The target is the ribosomal processing cysteine protease Prp from Bacillales.

Target sequence: MIQVNIKWKNEQIAAFTMSGHADFAENGRDLVCAGASSIVFGMIGALEDMEGVPPIFEEEPGYLFYTVPEEFVTNGNVQILLNGMVNQLRSLAYSYPDHIKINSK

Starting nanobody, numbered sequentially along the chain: EVQLLESGGGEVQPGGSLRLSCAASGFTVSSFMMHWYRQAPGKQREWVSTISRRGRIYYAESVKGRFTISRDNAKNTLYLQMSSLRAEDTAVYYCARPEERDHADYVWGQGTLVTVKP

A model of the two together, with the target as the first chain:
Amino acid sequence: MIQVNIKWKNEQIAAFTMSGHADFAENGRDLVCAGASSIVFGMIGALEDMEGVPPIFEEEPGYLFYTVPEEFVTNGNVQILLNGMVNQLRSLAYSYPDHIKINSK
Amino acid sequence: EVQLLESGGGEVQPGGSLRLSCAASGFTVSSFMMHWYRQAPGKQREWVSTISRRGRIYYAESVKGRFTISRDNAKNTLYLQMSSLRAEDTAVYYCARPEERDHADYVWGQGTLVTVKP
């Protein structure tokens, strides 16, 4: 099961983790892994390309930690992009409730 | 318990160099993503550089090519080698690590002042 944990500072998204998304070899699970990975890594790239947010993360097999430098957290466009990412992940979780969960707080 | 202590700050001429140290206690520097931040008087604290646990290194565009982050695991110390210093680099420099892997909060050091004279 993929777990996404959203971390807030002053009601703004400042970091998140994702686990259980790598090394899915089972039939029918690769779509959810691909979807979640595309949403997350695509948004990390978009934050860099569109708003100049450095792509700061730790990655291990089946684990990702992404952090936003303090000065970017208060940027309204950065928050719209991050909230858009969360919305996409929630849409995926609605379709596949047994495969992905979004924890916000 | 968990503490970060910066040192090596001081006064330097433009074009000069300094090496900042961040001595860590209560944890191993290689076990956490480690950051350098800086804060000029009257300004918001600004990200400078990061080294990940696996050794991936990141720099703010304003310092790229001039600053080098590193760590010494035997001394449990994070470093920032600064060169080609400019007046706009004048700030209090802080090292930081995340409180926990999943949290947005940091453990901060007390800071060390770098002054680049005009």

All structures and effects on binding below are computed predictions, not measurements.

## Mutant 1: S52F, R53K

For the binder carrying S52F and R53K, predicted association with Prp is strongly disfavored relative to the starting design, which remains the reference. In the reference's CDR2, Ser52 grazes target Phe57 and Glu58, while Arg53 forms salt bridges with target Glu58 and Glu60. The mutant cannot be placed reliably. Lysine keeps the positive charge, so crowding by phenylalanine is plausible, but the two effects cannot be separated.

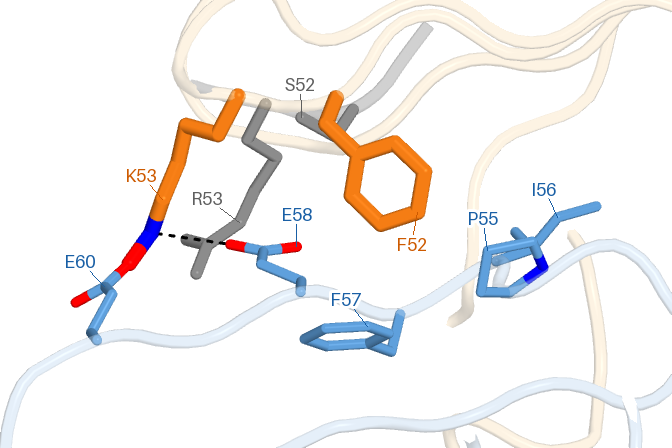
R53K and S52F beside target Phe57, Glu58 and Glu60, with old side chains gray, new ones orange and target residues blue. Here and below, any dashes link polar atoms that lie close in one sampled model; the description keeps to bonds found in a majority of the models.

## Mutant 2: M33R, Y106L

In the M33R/Y106L mutant, modelled recognition of the target is far poorer. Binder Met33 in CDR1 rests against target strand residues Ile56, Phe57 and Glu58, and Tyr106 in CDR3 hydrogen-bonds to target Thr67. No dependable pose emerges for the mutant. A charge on a partly nonpolar patch and the loss of the tyrosine hydroxyl could each be costly.

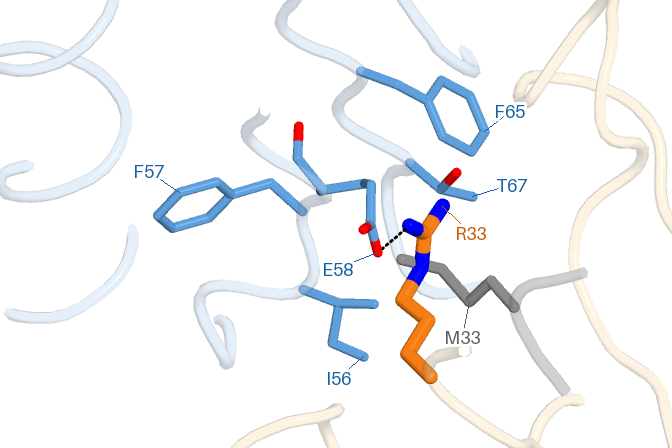
M33R among target Ile56, Phe57, Glu58, Phe65 and Thr67.

## Mutant 3: H103Q, Y106F

The expected effect of H103Q with Y106F is much weaker binding. Binder His103 only brushes target Phe65, whereas Tyr106 makes a hydrogen bond to target Thr67 that a phenylalanine side chain cannot. That bond may matter here, though the second mutation and an uncertain pose leave the cause open.

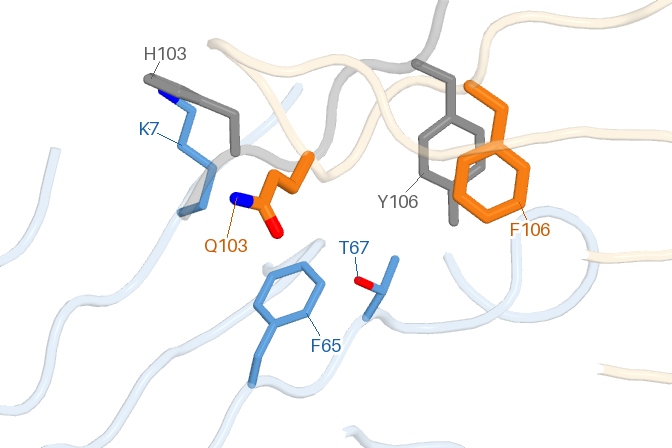
H103Q and Y106F near target Lys7, Phe65 and Thr67.

## Mutant 4: R54K, D102Q, H103W

With R54K, D102Q and H103W, computed association is heavily disfavored relative to the reference. The original residues make only glancing contact: binder Arg54 with target Glu58 to Glu60, Asp102 with target Lys7, and His103 with target Phe65. The mutant's placement is unresolved, and these faint contacts do not explain the drop.

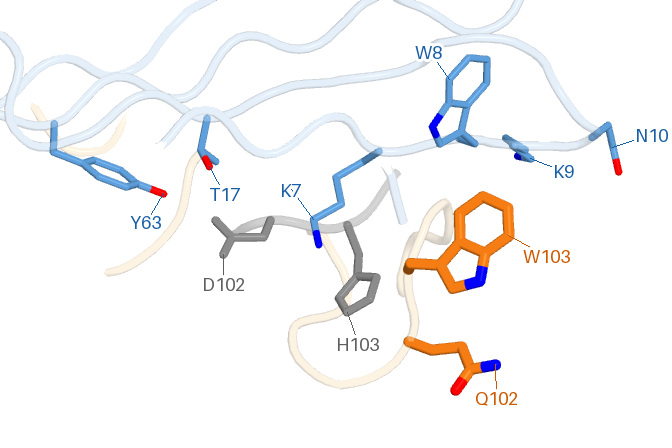
H103W and D102Q laid onto the reference pose, near target Lys7, Thr17 and Tyr63.

## Mutant 5: A104P

In the A104P mutant, predicted recognition is better, and it becomes the reference. Ala104 in CDR3 hardly reaches target Lys7, Trp8, Lys9 and Ala14, while proline packs against Lys7. Binder Asp102 gains contact with target Phe65, and framework Trp108 loses contact with target Glu70. The proline ring probably adds useful nonpolar surface and may also steady the loop.

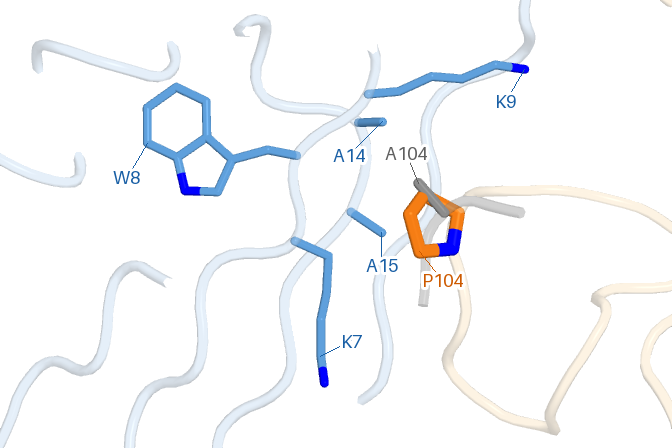
A104P facing target Lys7, Trp8, Lys9, Ala14 and Ala15.

## Mutant 6: R101W, D102E

R101W with D102E is expected to weaken binding sharply. In the reference, binder Arg101 skims target Phe65, and Asp102 lies against target Thr17 and Phe65. The mutant has no trustworthy pose. Glutamate keeps the charge but may be too long, or the bulky tryptophan may disturb CDR3.

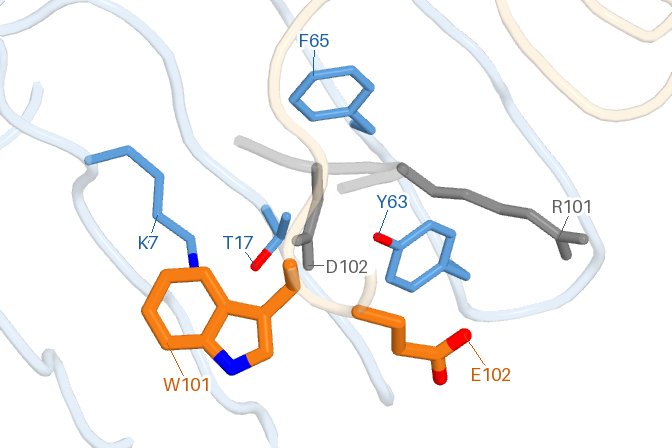
R101W and D102E laid onto the reference pose, beside target Lys7, Thr17, Tyr63 and Phe65.

## Mutant 7: M33S

For the binder carrying M33S, modelled association is strongly disfavored, and no clear binding arrangement remains. This single mutation isolates the importance of binder Met33. Small, polar serine probably cannot replace its packing across target Ile56, Phe57 and Glu58.

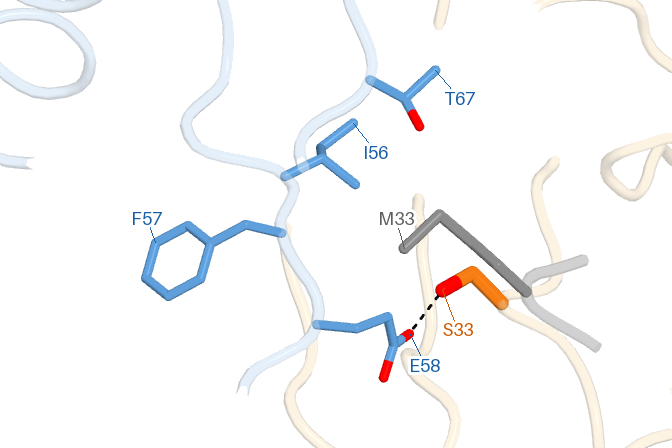
M33S opposite target Ile56, Phe57, Glu58 and Thr67.

## Mutant 8: T50N, D102T, P104E

In the T50N/D102T/P104E mutant, computed recognition is far poorer. Each replaced residue supplies packing: binder Thr50 against target Ile56, Asp102 against target Thr17 and Phe65, and Pro104 against target Lys7. More polar side chains at 50 and 104 may suit that role poorly, but the pose is uncertain and no one mutation can be blamed.

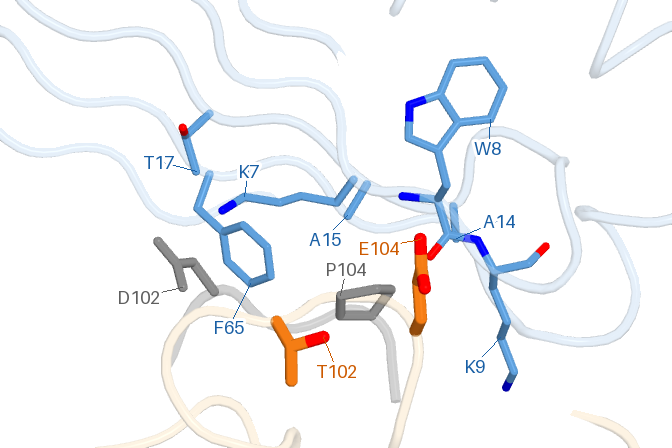
D102T and P104E laid onto the reference pose, near target Lys7, Lys9, Thr17 and Phe65.

## Mutant 9: M33L, S52N, P104V

The predicted effect of M33L, S52N and P104V is stronger binding, and all three carry forward into the reference. Where proline met only target Lys7, binder Val104 also packs against Trp8, Lys9 and Ala14 and makes a backbone hydrogen bond to Lys9. Binder Asn52 replaces serine's marginal contact with a hydrogen bond to the target Phe57 backbone and packing against Glu58.

Binder Leu33 keeps target Ile56 and Glu58 but loses Phe57. Elsewhere, binder His103 gains target Phe65, while binder Gln44 and Asp102 lose their packing. The closer fit to the target's strands at binder positions 52 and 104 plausibly outweighs these losses, although neither mutation is isolated.

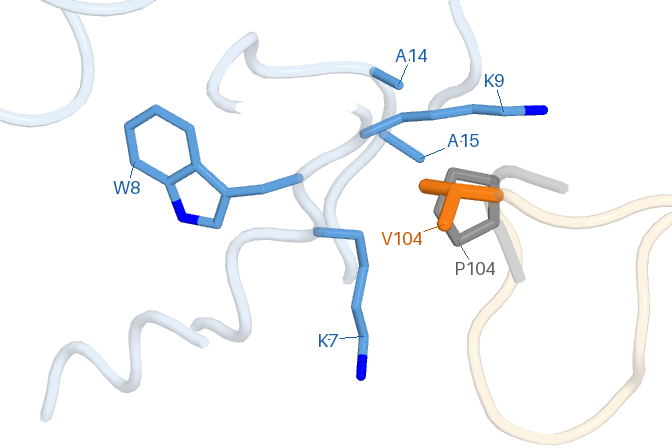
P104V beside target Lys7, Trp8, Lys9, Ala14 and Ala15.

## Mutant 10: L33F, D102Y, V104I

With L33F, D102Y and V104I, predicted association is far less favorable than for the reference. Binder Leu33 and Val104 already sit against target strands, while Asp102 just reaches target Lys7. Every replacement is larger, which suggests overcrowding, but there is no reliable pose to show where.

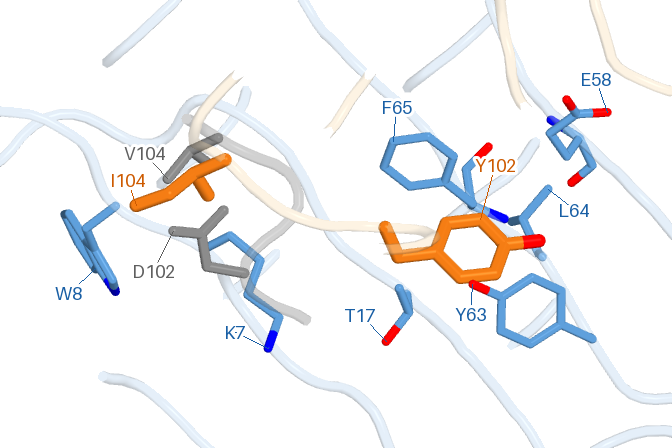
V104I and D102Y laid onto the reference pose, near target Lys7, Trp8, Tyr63 and Phe65.

## Mutant 11: L33W, Y58M

In the L33W/Y58M mutant, modelled recognition is much poorer, and the complex is ill defined. Binder Tyr58 in CDR2 covers target loop residues Pro55 and Ile56 and hydrogen-bonds to the Pro55 backbone. Methionine lacks both its ring and its hydroxyl. Tryptophan may also overfill the space binder Leu33 occupies beside target Ile56 and Glu58.

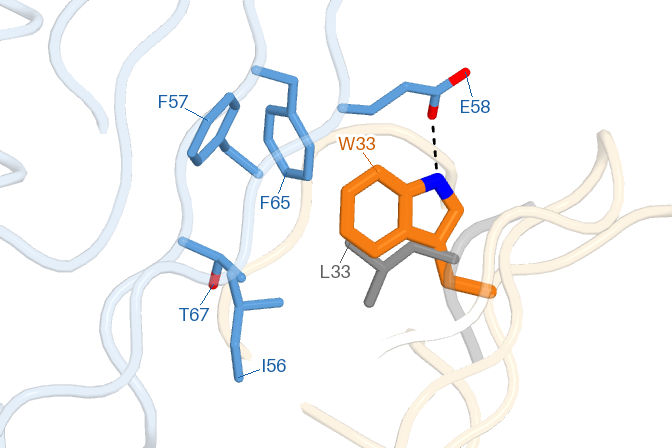
L33W among target Ile56, Phe57, Glu58, Phe65 and Thr67.

## Mutant 12: R54H, V104Y

The expected effect of R54H with V104Y is far weaker binding. In this reference, binder Arg54 hydrogen-bonds to the target Glu59 backbone, and Val104 fits against target Lys7 to Lys9 and Ala14. Histidine may be too short for the former role, or tyrosine too large for the latter. The mutant's pose is too uncertain to tell.

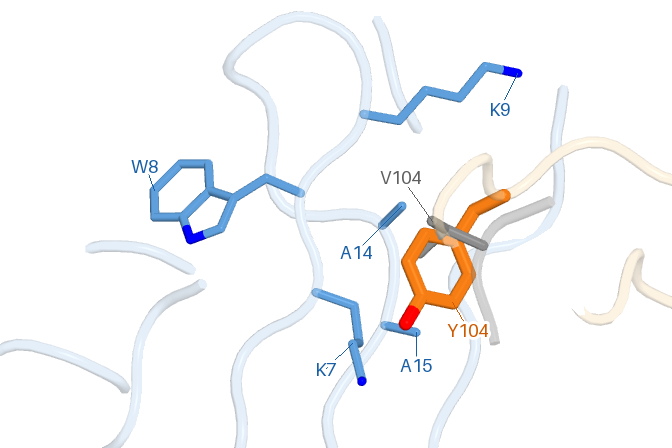
V104Y facing target Lys7, Trp8, Lys9, Ala14 and Ala15.

## Mutant 13: L33M, H103S

For the binder carrying L33M and H103S, computed association is favored over the reference, and both mutations are kept. Binder Met33 retains leucine's contacts with target Ile56 and Glu58 and extends to Phe57, Phe65 and Thr67. Binder Ser103 gives up histidine's packing against target Lys7, Thr17 and Phe65. Meanwhile, binder Asp102 gains a salt bridge to target Lys7 and contact with Phe65, and binder Val104 reaches target Ala15. Flexible methionine and a smaller residue at 103 may together let the loops settle more closely.

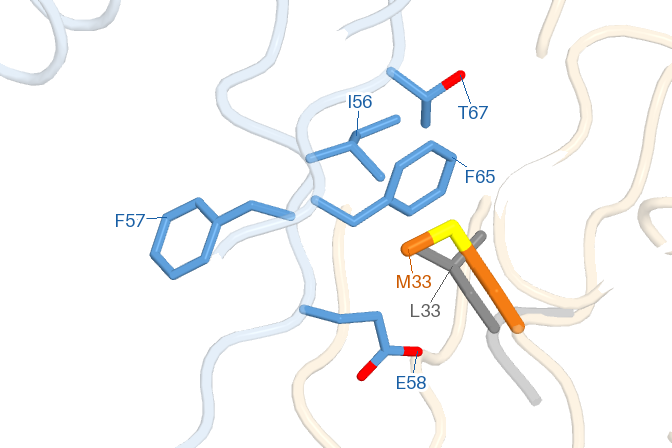
L33M beside target Ile56, Phe57, Glu58, Phe65 and Thr67.

## Mutant 14: T50W, Y58I, R101Y

In the T50W/Y58I/R101Y mutant, predicted recognition is poorer. Binder Trp50 adds target Phe57 to threonine's Ile56 contact, and Tyr101 packs against target Glu58 and Tyr63, whereas arginine made little contact. Binder His35, Arg56 and Asp102 also gain interactions.

However, binder Ile58 only packs against target Pro55, losing Ile56 and tyrosine's hydrogen bonds to the Pro55 and Phe57 backbone. Binder Tyr37 and Asn52 also lose their bonds to the target backbone, and Met33 loses target Phe57. The added packing apparently fails to compensate.

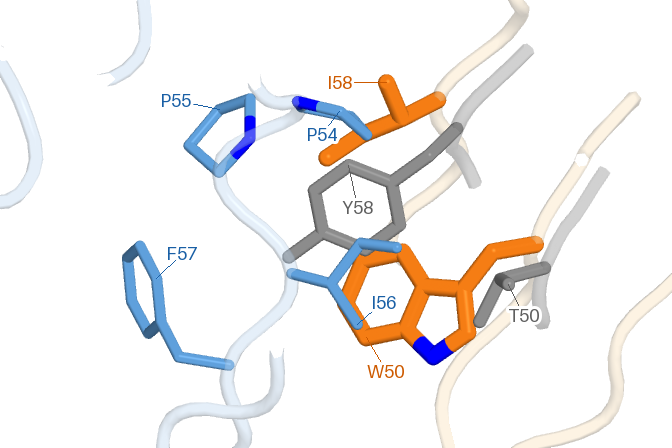
Y58I and T50W along target Pro54, Pro55, Ile56 and Phe57.

## Mutant 15: R53Y, R54G, D105E

R53Y, R54G and D105E are expected to leave binding about the same, and the reference stays. Binder Tyr53 keeps arginine's contacts with target Glu58 and trades the Glu60 salt bridge for a hydrogen bond and packing. Binder Gly54 makes a backbone hydrogen bond to target Glu58, which arginine only grazed. In CDR3, Glu105 loses aspartate's salt bridge to target Lys9, and Val104 loses its backbone bond to that residue. Gains in CDR2 may offset losses in CDR3.

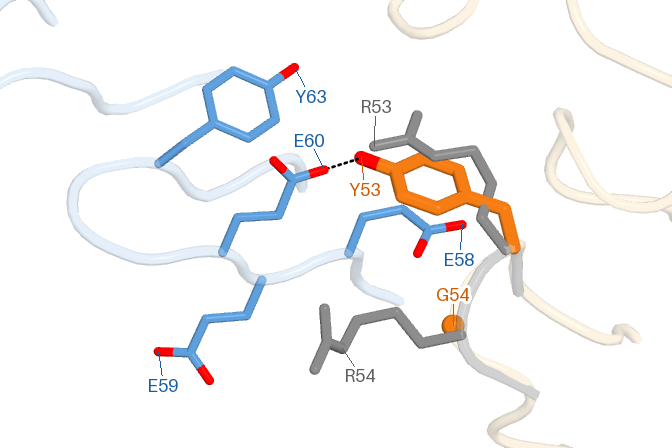
R53Y and R54G near target Glu58, Glu59, Glu60 and Tyr63.

## Mutant 16: N52K

For the binder carrying N52K, modelled association is strongly disfavored. Like asparagine, binder Lys52 bonds to the target Phe57 backbone and packs against Glu58, so local contacts do not explain the drop. Farther away, binder Asp102 gains a hydrogen bond to target Tyr63, but Met33 loses target Phe57 and framework Tyr37 loses its hold on target Glu70. The longer side chain may shift how the nanobody sits.

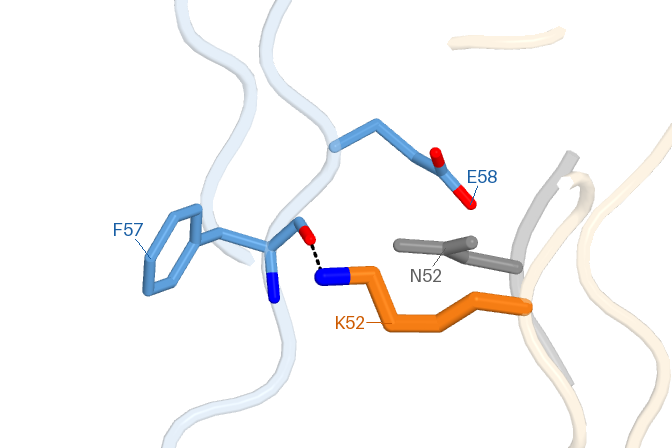
N52K next to target Phe57 and Glu58.

## What Prp wants from a binder

The best design is mutant 13, which differs from the start by S52N, H103S and A104V and is predicted to bind far better.

Final sequence: EVQLLESGGGEVQPGGSLRLSCAASGFTVSSFMMHWYRQAPGKQREWVSTINRRGRIYYAESVKGRFTISRDNAKNTLYLQMSSLRAEDTAVYYCARPEERDSVDYVWGQGTLVTVKP

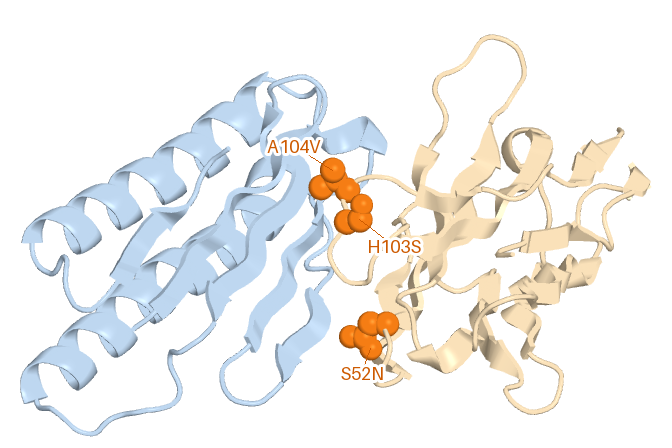
The final complex, with the target pale blue, the binder pale orange and side chains that differ from the start as orange spheres.

The predictions favor a binder that covers target Pro55 to Glu60 with both packing and hydrogen bonds to the backbone. Binder position 33 suits a flexible, nonpolar side chain: methionine appears in the best design, leucine is tolerated, and serine is strongly disfavored. In CDR2, the favored set is Thr50 against target Ile56, with Asn52 and Tyr58 bonding to the target backbone. Binder Arg53 pairs with target Glu60, although tyrosine serves in one combination.

In CDR3, the predictions favor compact, nonpolar Val104 beside small Ser103, with Asp102 and Asp105 pairing with target Lys7 and Lys9. The framework contributes too: binder Tyr37 and Arg45 hold target Glu70, and Trp47 covers target Pro54, Ile56 and Pro69.

The clearest things to avoid are serine at binder position 33 and lysine at 52, despite the acidic target surface nearby. Arginine or aromatics at 33, phenylalanine at 52, residues larger than valine at 104, and replacements of Tyr58, Asp102 or Tyr106 also fare poorly in the predictions, but appear only alongside other mutations, so their individual costs remain uncertain.